# Designing a minibinder against a strand edge and the C-terminal tail of RimM

A leucine in the C-terminal tail of the target, ribosome maturation factor RimM from a Saprospirales bacterium, offered a hydrophobic foothold beside an open strand edge. The starting design, a 76-residue minibinder, lay across both. Every structure and every effect on binding described here came from computation, not from experiment.

Target sequence: MLKDFVEIGKLGKPFGISGKLKFSCEDEILQVLKKNKVFFLKRGAHYIPYFVQYIEETHDTLIKIEGFDNPQDAKSCSGNTLYLPIKDLPEIKEKPGLYFSVLKGFSMHDQDNQLIGKIIDVVSMPQQELASVALSDGNEILIPLHESLIVSIDPDQMIVQLEIAEGLIDI

Starting binder: GPPYEVEDLVARAERDSDGNLKRVKMKLLVKLDPDKDEWVIVDVEYDFDKGEITRINSGGVEVDKDLIERVVRIFR

A model of the two together, with the target as the first chain:
């Protein structure tokens, strides 16, 4: 089953008195937000659209959301994760390192197409992205994610195939 | 000297039947020379009952223990 929405960034603290918020996302995602002028917040099982009035890139990256006109409006959404529909993003195969969070929920296979497990989370560390993979025995394994390891991504079947260094996976 | 750079890692958490963490085992791919394809795999074990790294099988290669402890914290 194809994922409809992916995490693309996070709203930070309110800034000023006019309803702006600090926010963070990858630069390529910022271009999509500037073009499409819409993002989504998750409320329970639903993704609710919010419209971008403008984005300021000064010392901080700031977002002004349409209808947010005071600090209380901004505070209501502070700390929330931003989402976009996957269809609005660059193709995953072309830029897998940009969108590793989209792989949450995928089955991970090795270079011989053997099932390793299901990706339950994607964790960012300095200079590394790691998939947290649930194994069939109930244990968890952290496996590196970067473009040079990815053999293939199949969004329709929700499968990612990795080539992992010989000896490293024998944990 | 400063620890060698960890290029990649795999880490596995082992839990008991109640879901309590018992151990983390890691393999670290450590590059010995940034200009050559010279690397080793370092085996690491962390024990939750003792609260410490209980094994590093590195053959004398120094590795970043702060990285190891950060990886362990991911499972908590």
């Amino acid at each position: 089953m194809l994922k409809d929405f992916v995490e693309i960034g996070k709203l930070g603290k309110p800034f000023g008195i006019s309803g702006k918020l600090k926010f963070s996302c990858e630069d390529e995602i910022l271009q999509v937000l500037k073009k499409n002028k819409v993002f989504f917040l998750k409320r329970g099982a639903h993704y609710i659209p919010y419209f971008v009035q403008y984005i300021e890139e000064t010392h901080d990256t700031l977002i002004k959301i349409e209808g947010f006109d005071n600090p209380q409006d901004a505070k209501s959404c502070s700390g929330n994760t931003l989402y976009l529909p996957i269809k609005d993003l660059p193709e995953i195969k072309e830029k897998p390192g940009l969108y590793f969070s989209v792989l949450k929920g995928f089955s991970m296979h090795d270079q011989d197409n053997q099932l390793i497990g299901k990706i339950i989370d994607v964790v960012s560390m300095p200079q590394q992205e790691l998939a947290s993979v649930a194994l069939s025995d109930g244990n968890e394994i952290l496996i590196p994610l970067h473009e040079s390891l990815i053999v293939s991504i199949d969004p329709d079947q929700m499968i990612v195939q990795l080539e992992i260094a010989e000896g490293l996976i024998d944990i | 000297g400063p620890p060698y750079e960890v290029e990649d890692l795999v880490a596995r958490a082992e839990r008991d039947s109640d879901g309590n963490l018992k151990r983390v085992k890691m393999k670290l791919l450590v590059k010995l020379d940034p200009d050559k394809d010279e690397w080793v795999i370092v085996d690491v074990e962390y024990d939750f009952d003792k609260g410490e790294i209980t094994r590093i099988n590195s053959g004398g290669v120094e590795v970043d223990k702060d990285l190891i402890e950060r990886v362990v914290r991911i499972f908590r």

That leucine, L168, met binder residues V10 and K27. The binder's first strand paired with the target's, A11 and A13 forming backbone hydrogen bonds with target L142 and E140, while the binder's helix rested against target M125 and L142.

## The first strand and its surroundings

The first variant combined E to M at position 7, L to Y at position 9, R to N at position 12 and I to T at position 74, and predicted affinity fell sharply. Binder R12 had formed a salt bridge with target D137, and I74, on the helix, had lain against target V123, M125 and L142. Shorter polar side chains plausibly gave up those interactions, but no reliable pose emerged and no single replacement could be blamed.

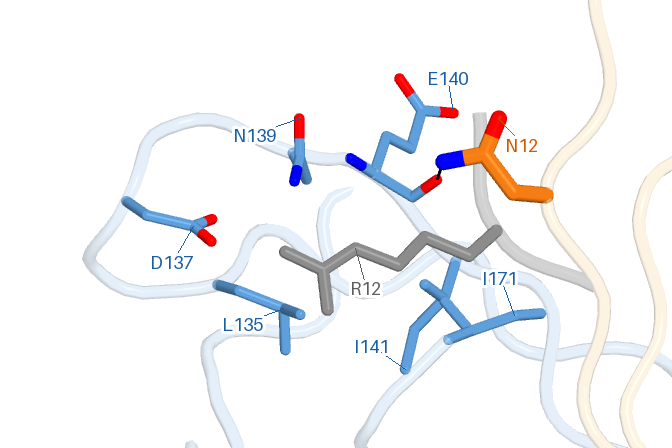
R to N at position 12 near target D137, I141 and I171, with the old side chain gray, the new one orange and target residues blue. Throughout, dashed lines are the polar contacts of just the one model drawn; the discussion ignores those that don't recur across predictions.

The next variant, L to S at position 9 with R to Y at position 12, was predicted to be neutral for binding. Serine lost the leucine's contact with target L130. Tyrosine gave up the salt bridge but hydrogen-bonded to the backbone of target D170. The pose shifted, perhaps balancing losses with gains, and the starting design was retained.

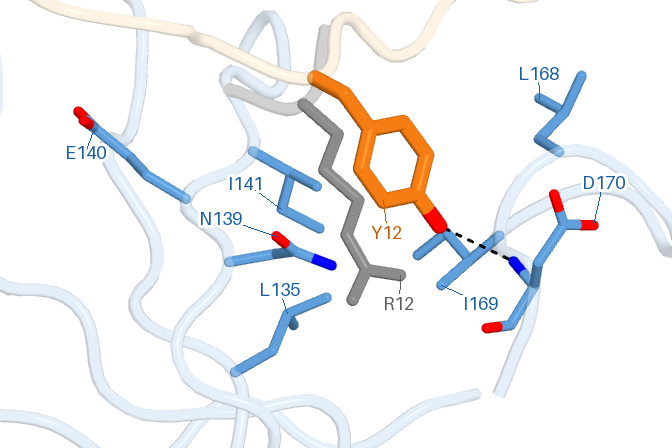
R to Y at position 12, with target N139, I141 and D170.

The binder was then changed by D to Q at position 8 and L to W at position 9, and modelled binding improved. D8 had touched target P144 and hydrogen-bonded to H146. The longer, neutral Q8 instead bonded to the backbone of target E163 and A165 and lay against L149 and L168. W9 kept the contact with target L130 and spread its broad ring over L142 and P144. Either replacement could have supplied the gain, which came despite the loss of binder A13's backbone bond. Both were carried forward.

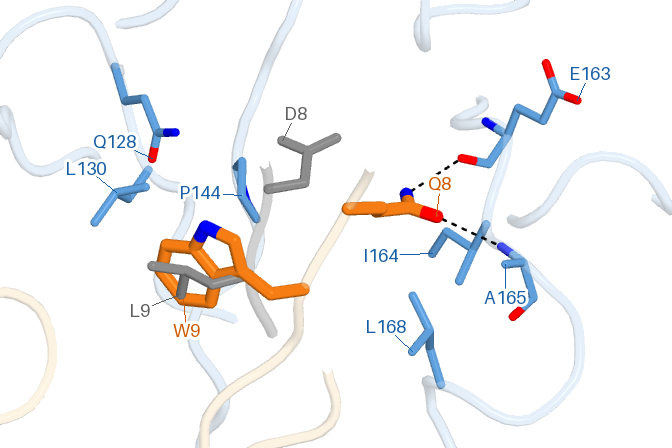
D to Q at position 8 and L to W at position 9, with target L130, P144, E163, A165 and L168.

Introducing P to A at position 34 left predicted affinity about where it was. Neither residue made lasting contact with the target from this binder loop, and proline stayed.

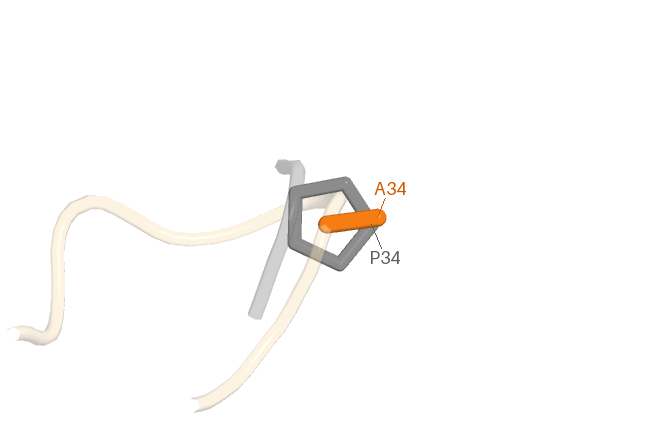
P to A at position 34, with no target residue near enough to draw.

With W to L at position 9, A to Q at position 13, L to D at position 29 and I to L at position 74, computed binding deteriorated severely. No trustworthy pose was found. Binder L29, on the second strand, had sat against target A165 and L168, a nonpolar spot likely to disfavor aspartate. Shrinking W9 may also have cost packing, but the effects could not be separated.

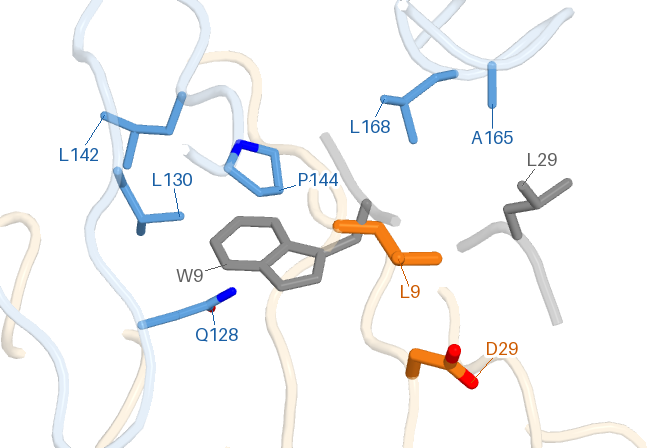
W to L at position 9 and L to D at position 29, with target L130, L142, P144, A165 and L168.

## Along the sheet and the helix

The variant with K to N at position 27 was expected to bind about as tightly as the best design so far. On the second strand, lysine had stretched along target L168, D170 and I171. Asparagine kept only L168 but added a hydrogen bond to its backbone, apparently an even trade. It was not adopted here.

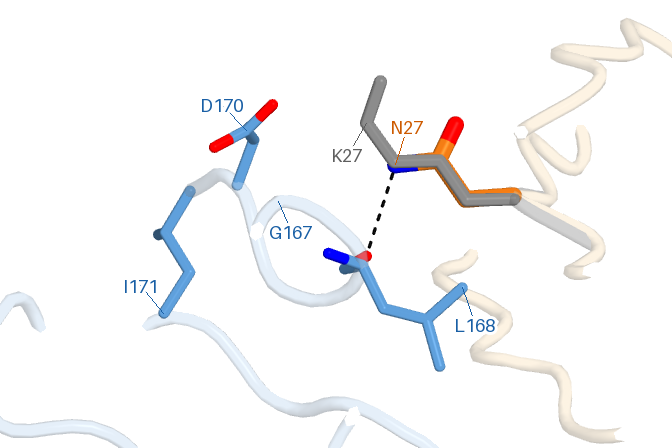
K to N at position 27, with target G167, L168, D170 and I171.

For E to R at position 5, predicted affinity stayed level. Neither side chain engaged the target steadily from this end of the first strand, which probably explained why reversing the charge mattered so little.

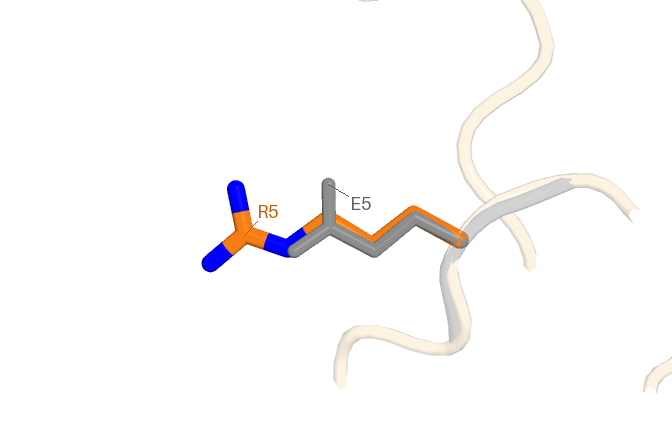
E to R at position 5, with no target residue in drawing range.

Replacing R with F at position 70 came out neutral for computed binding. Both helix residues leaned on target M125, so the aromatic ring seemingly offered no more than arginine's long aliphatic stem.

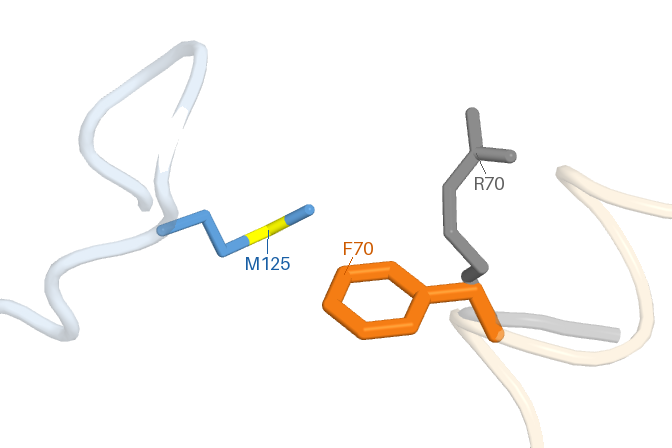
R to F at position 70, beside target M125.

Changing K to R at position 25 and R to E at position 70 had no net effect on predicted binding. R25 only grazed target I171, where lysine had packed, while E70 touched target M125 and P126. Position 70 thus appeared tolerant of positive, negative and aromatic side chains. The best design so far still carried only Q8 and W9 as replacements.

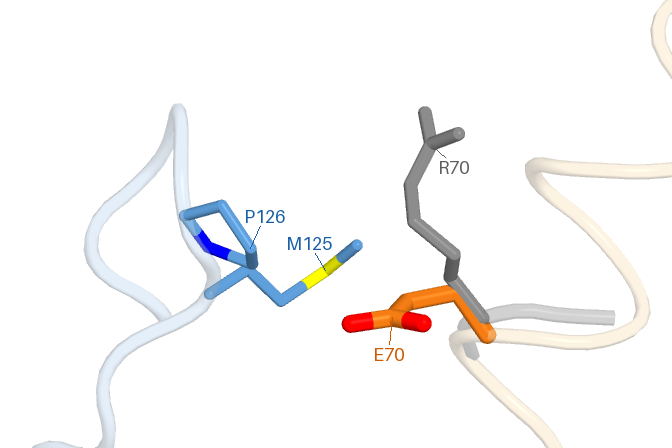
R to E at position 70, with target M125 and P126.

## The binder's loops and the strand pairing

Introducing Y to Q at position 4, A to V at position 13, K to N at position 27 and G to Q at position 59 raised predicted affinity. Where A13 had only brushed target E140, V13 restored the backbone hydrogen bond and packed against L142, and binder R15 regained its salt bridge with E140. N27 bonded to the backbone of target L168 and D170, residues that lysine had simply rested on. Loop positions 4 and 59 had no steady target contact before or after.

Valine favors strands, and N27 alone had been neutral, so V13 was a plausible contributor, though no variant isolated it. All four replacements were kept.

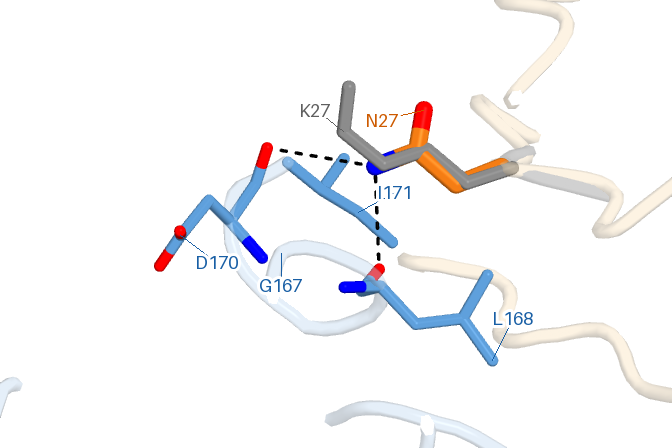
K to N at position 27, shown with target L168, D170 and I171.

With F to V at position 48, modelled binding deteriorated. This loop position had no lasting target contact in either form, and the binder even gained packing elsewhere, so the contacts did not explain the result. Phenylalanine may have supported the binder's own fold.

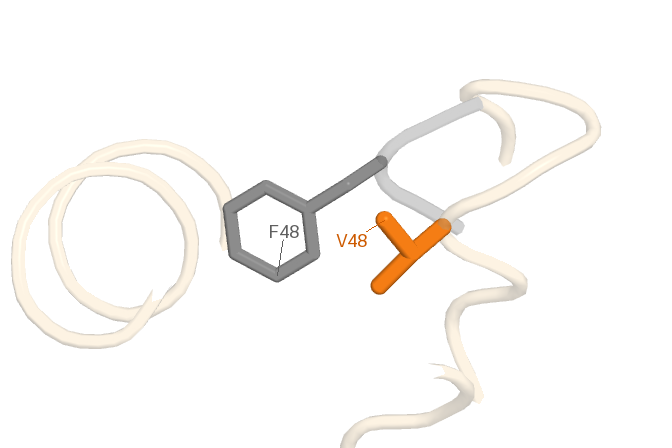
F to V at position 48, with no target residue close enough to show.

## The sheet facing the target's tail

The variant with W to Y at position 9 and I to W at position 41 was expected to bind far more weakly than the best design so far. Y9 hydrogen-bonded to target Q128 and kept P144, but lost L130 and L142. On the third strand, I41 had touched target G167, whereas W41 covered A165 through L168. Meanwhile, binder V13 and R15 lost their bonds to target E140. The smaller ring at 9, the bulk at 41, or both may have disturbed the strand pairing.

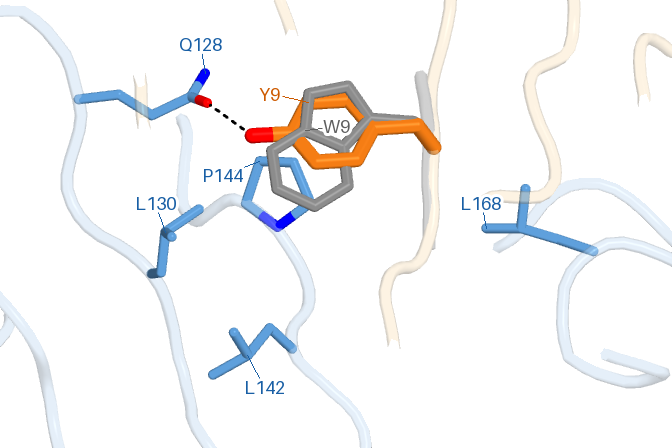
W to Y at position 9, with target Q128, L130, L142 and P144.

For I to H at position 41 alone, predicted affinity rose. Histidine kept the contact with target G167, added L168 and hydrogen-bonded to the backbone of E166, which isoleucine's side chain could not do. Binder N27 switched its backbone bonding from target L168 and D170 to G167. A compact polar ring probably suited a loop offering both exposed backbone and a leucine. H41 was carried forward.

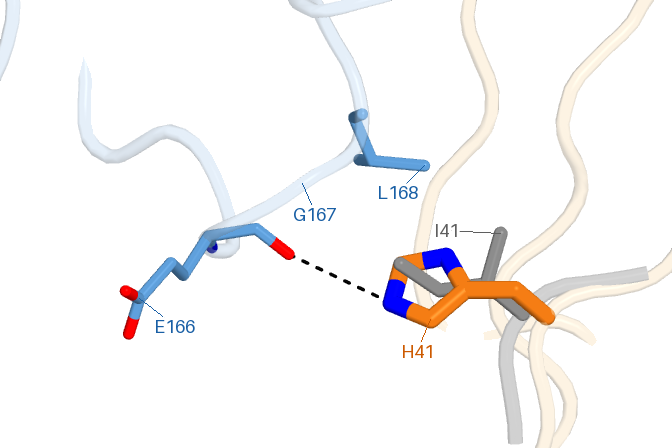
I to H at position 41, with target E166, G167 and L168.

## Strand positions behind the interface

The pairing of L to I at position 28 with I to L at position 56 was predicted to destabilize binding. Binder L28 had only skimmed target L168, I28 made no steady contact, and position 56, on the fourth strand, made none in either form. The contacts offered no clear explanation.

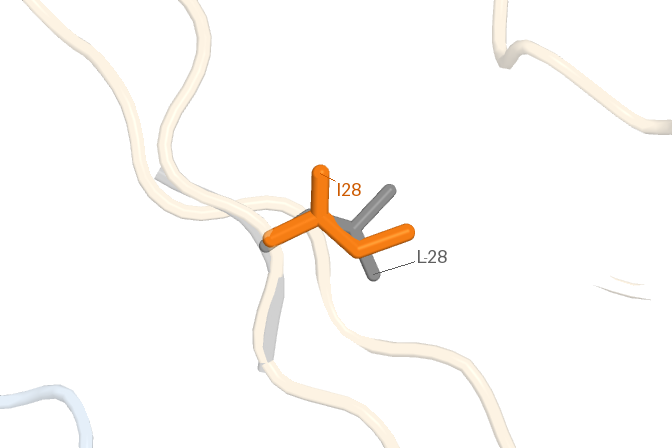
L to I at position 28, with no target residue near enough to draw.

The binder was changed by V to L at position 24, again with I to L at position 56, and computed binding was greatly impaired. Neither position engaged the target, yet binder V13 lost its packing on target L142, R15 its salt bridge with E140, and N27 its bond to G167. Altered packing within the binder may have spread to the interface. L56 was common to both weakened variants but was never tried alone.

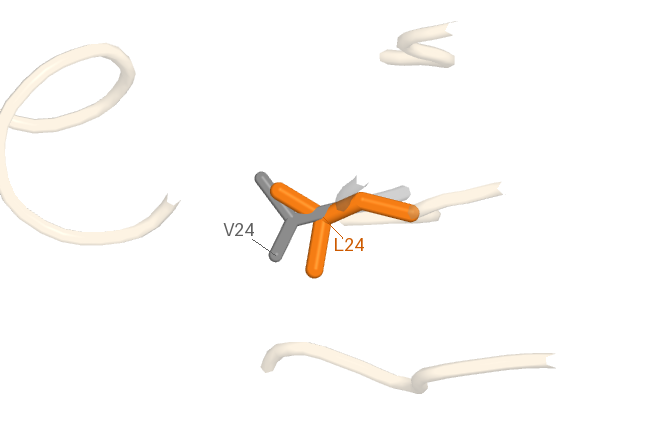
V to L at position 24, with no target residue in drawing range.

## What this surface wants

The best design overall was the H41 variant, which also carried Q4, Q8, W9, V13, N27 and Q59. It was predicted to bind far better than the start, with a confidently modelled interface.

Final binder: GPPQEVEQWVARVERDSDGNLKRVKMNLLVKLDPDKDEWVHVDVEYDFDKGEITRINSQGVEVDKDLIERVVRIFR

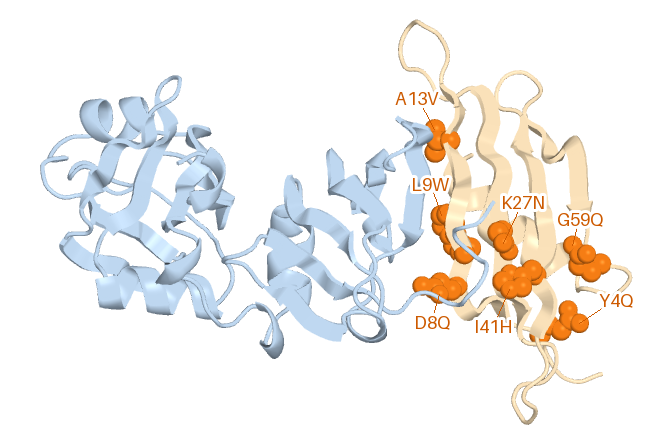
The final complex, with the target pale blue, the binder pale orange and side chains that differ from the start as orange spheres.

The predictions favored a first strand paired with target L142 and E140 through the backbone of binder positions 11 and 13. Around that pairing they favored a broad aromatic at 9 over target L130 and P144, compact hydrophobics at 10 and 13, and a positive charge at 15 facing target E140. On the helix, nonpolar I74 and F75 covered target M125 and L142.

Along the target's tail, the favored side chains could hydrogen-bond to backbone while resting on L168: glutamine at binder position 8, asparagine at 27 and histidine at 41. Positions 5, 34 and 70 tolerated the replacements tried.

The predictions argued against combinations that replaced W9 with something smaller while putting aspartate at 29 or tryptophan at 41, and against the one that included short polar residues at 12 and 74. They also favored leaving binder V24, L28, F48 and I56 alone, since even hydrophobic swaps away from the interface weakened modelled binding.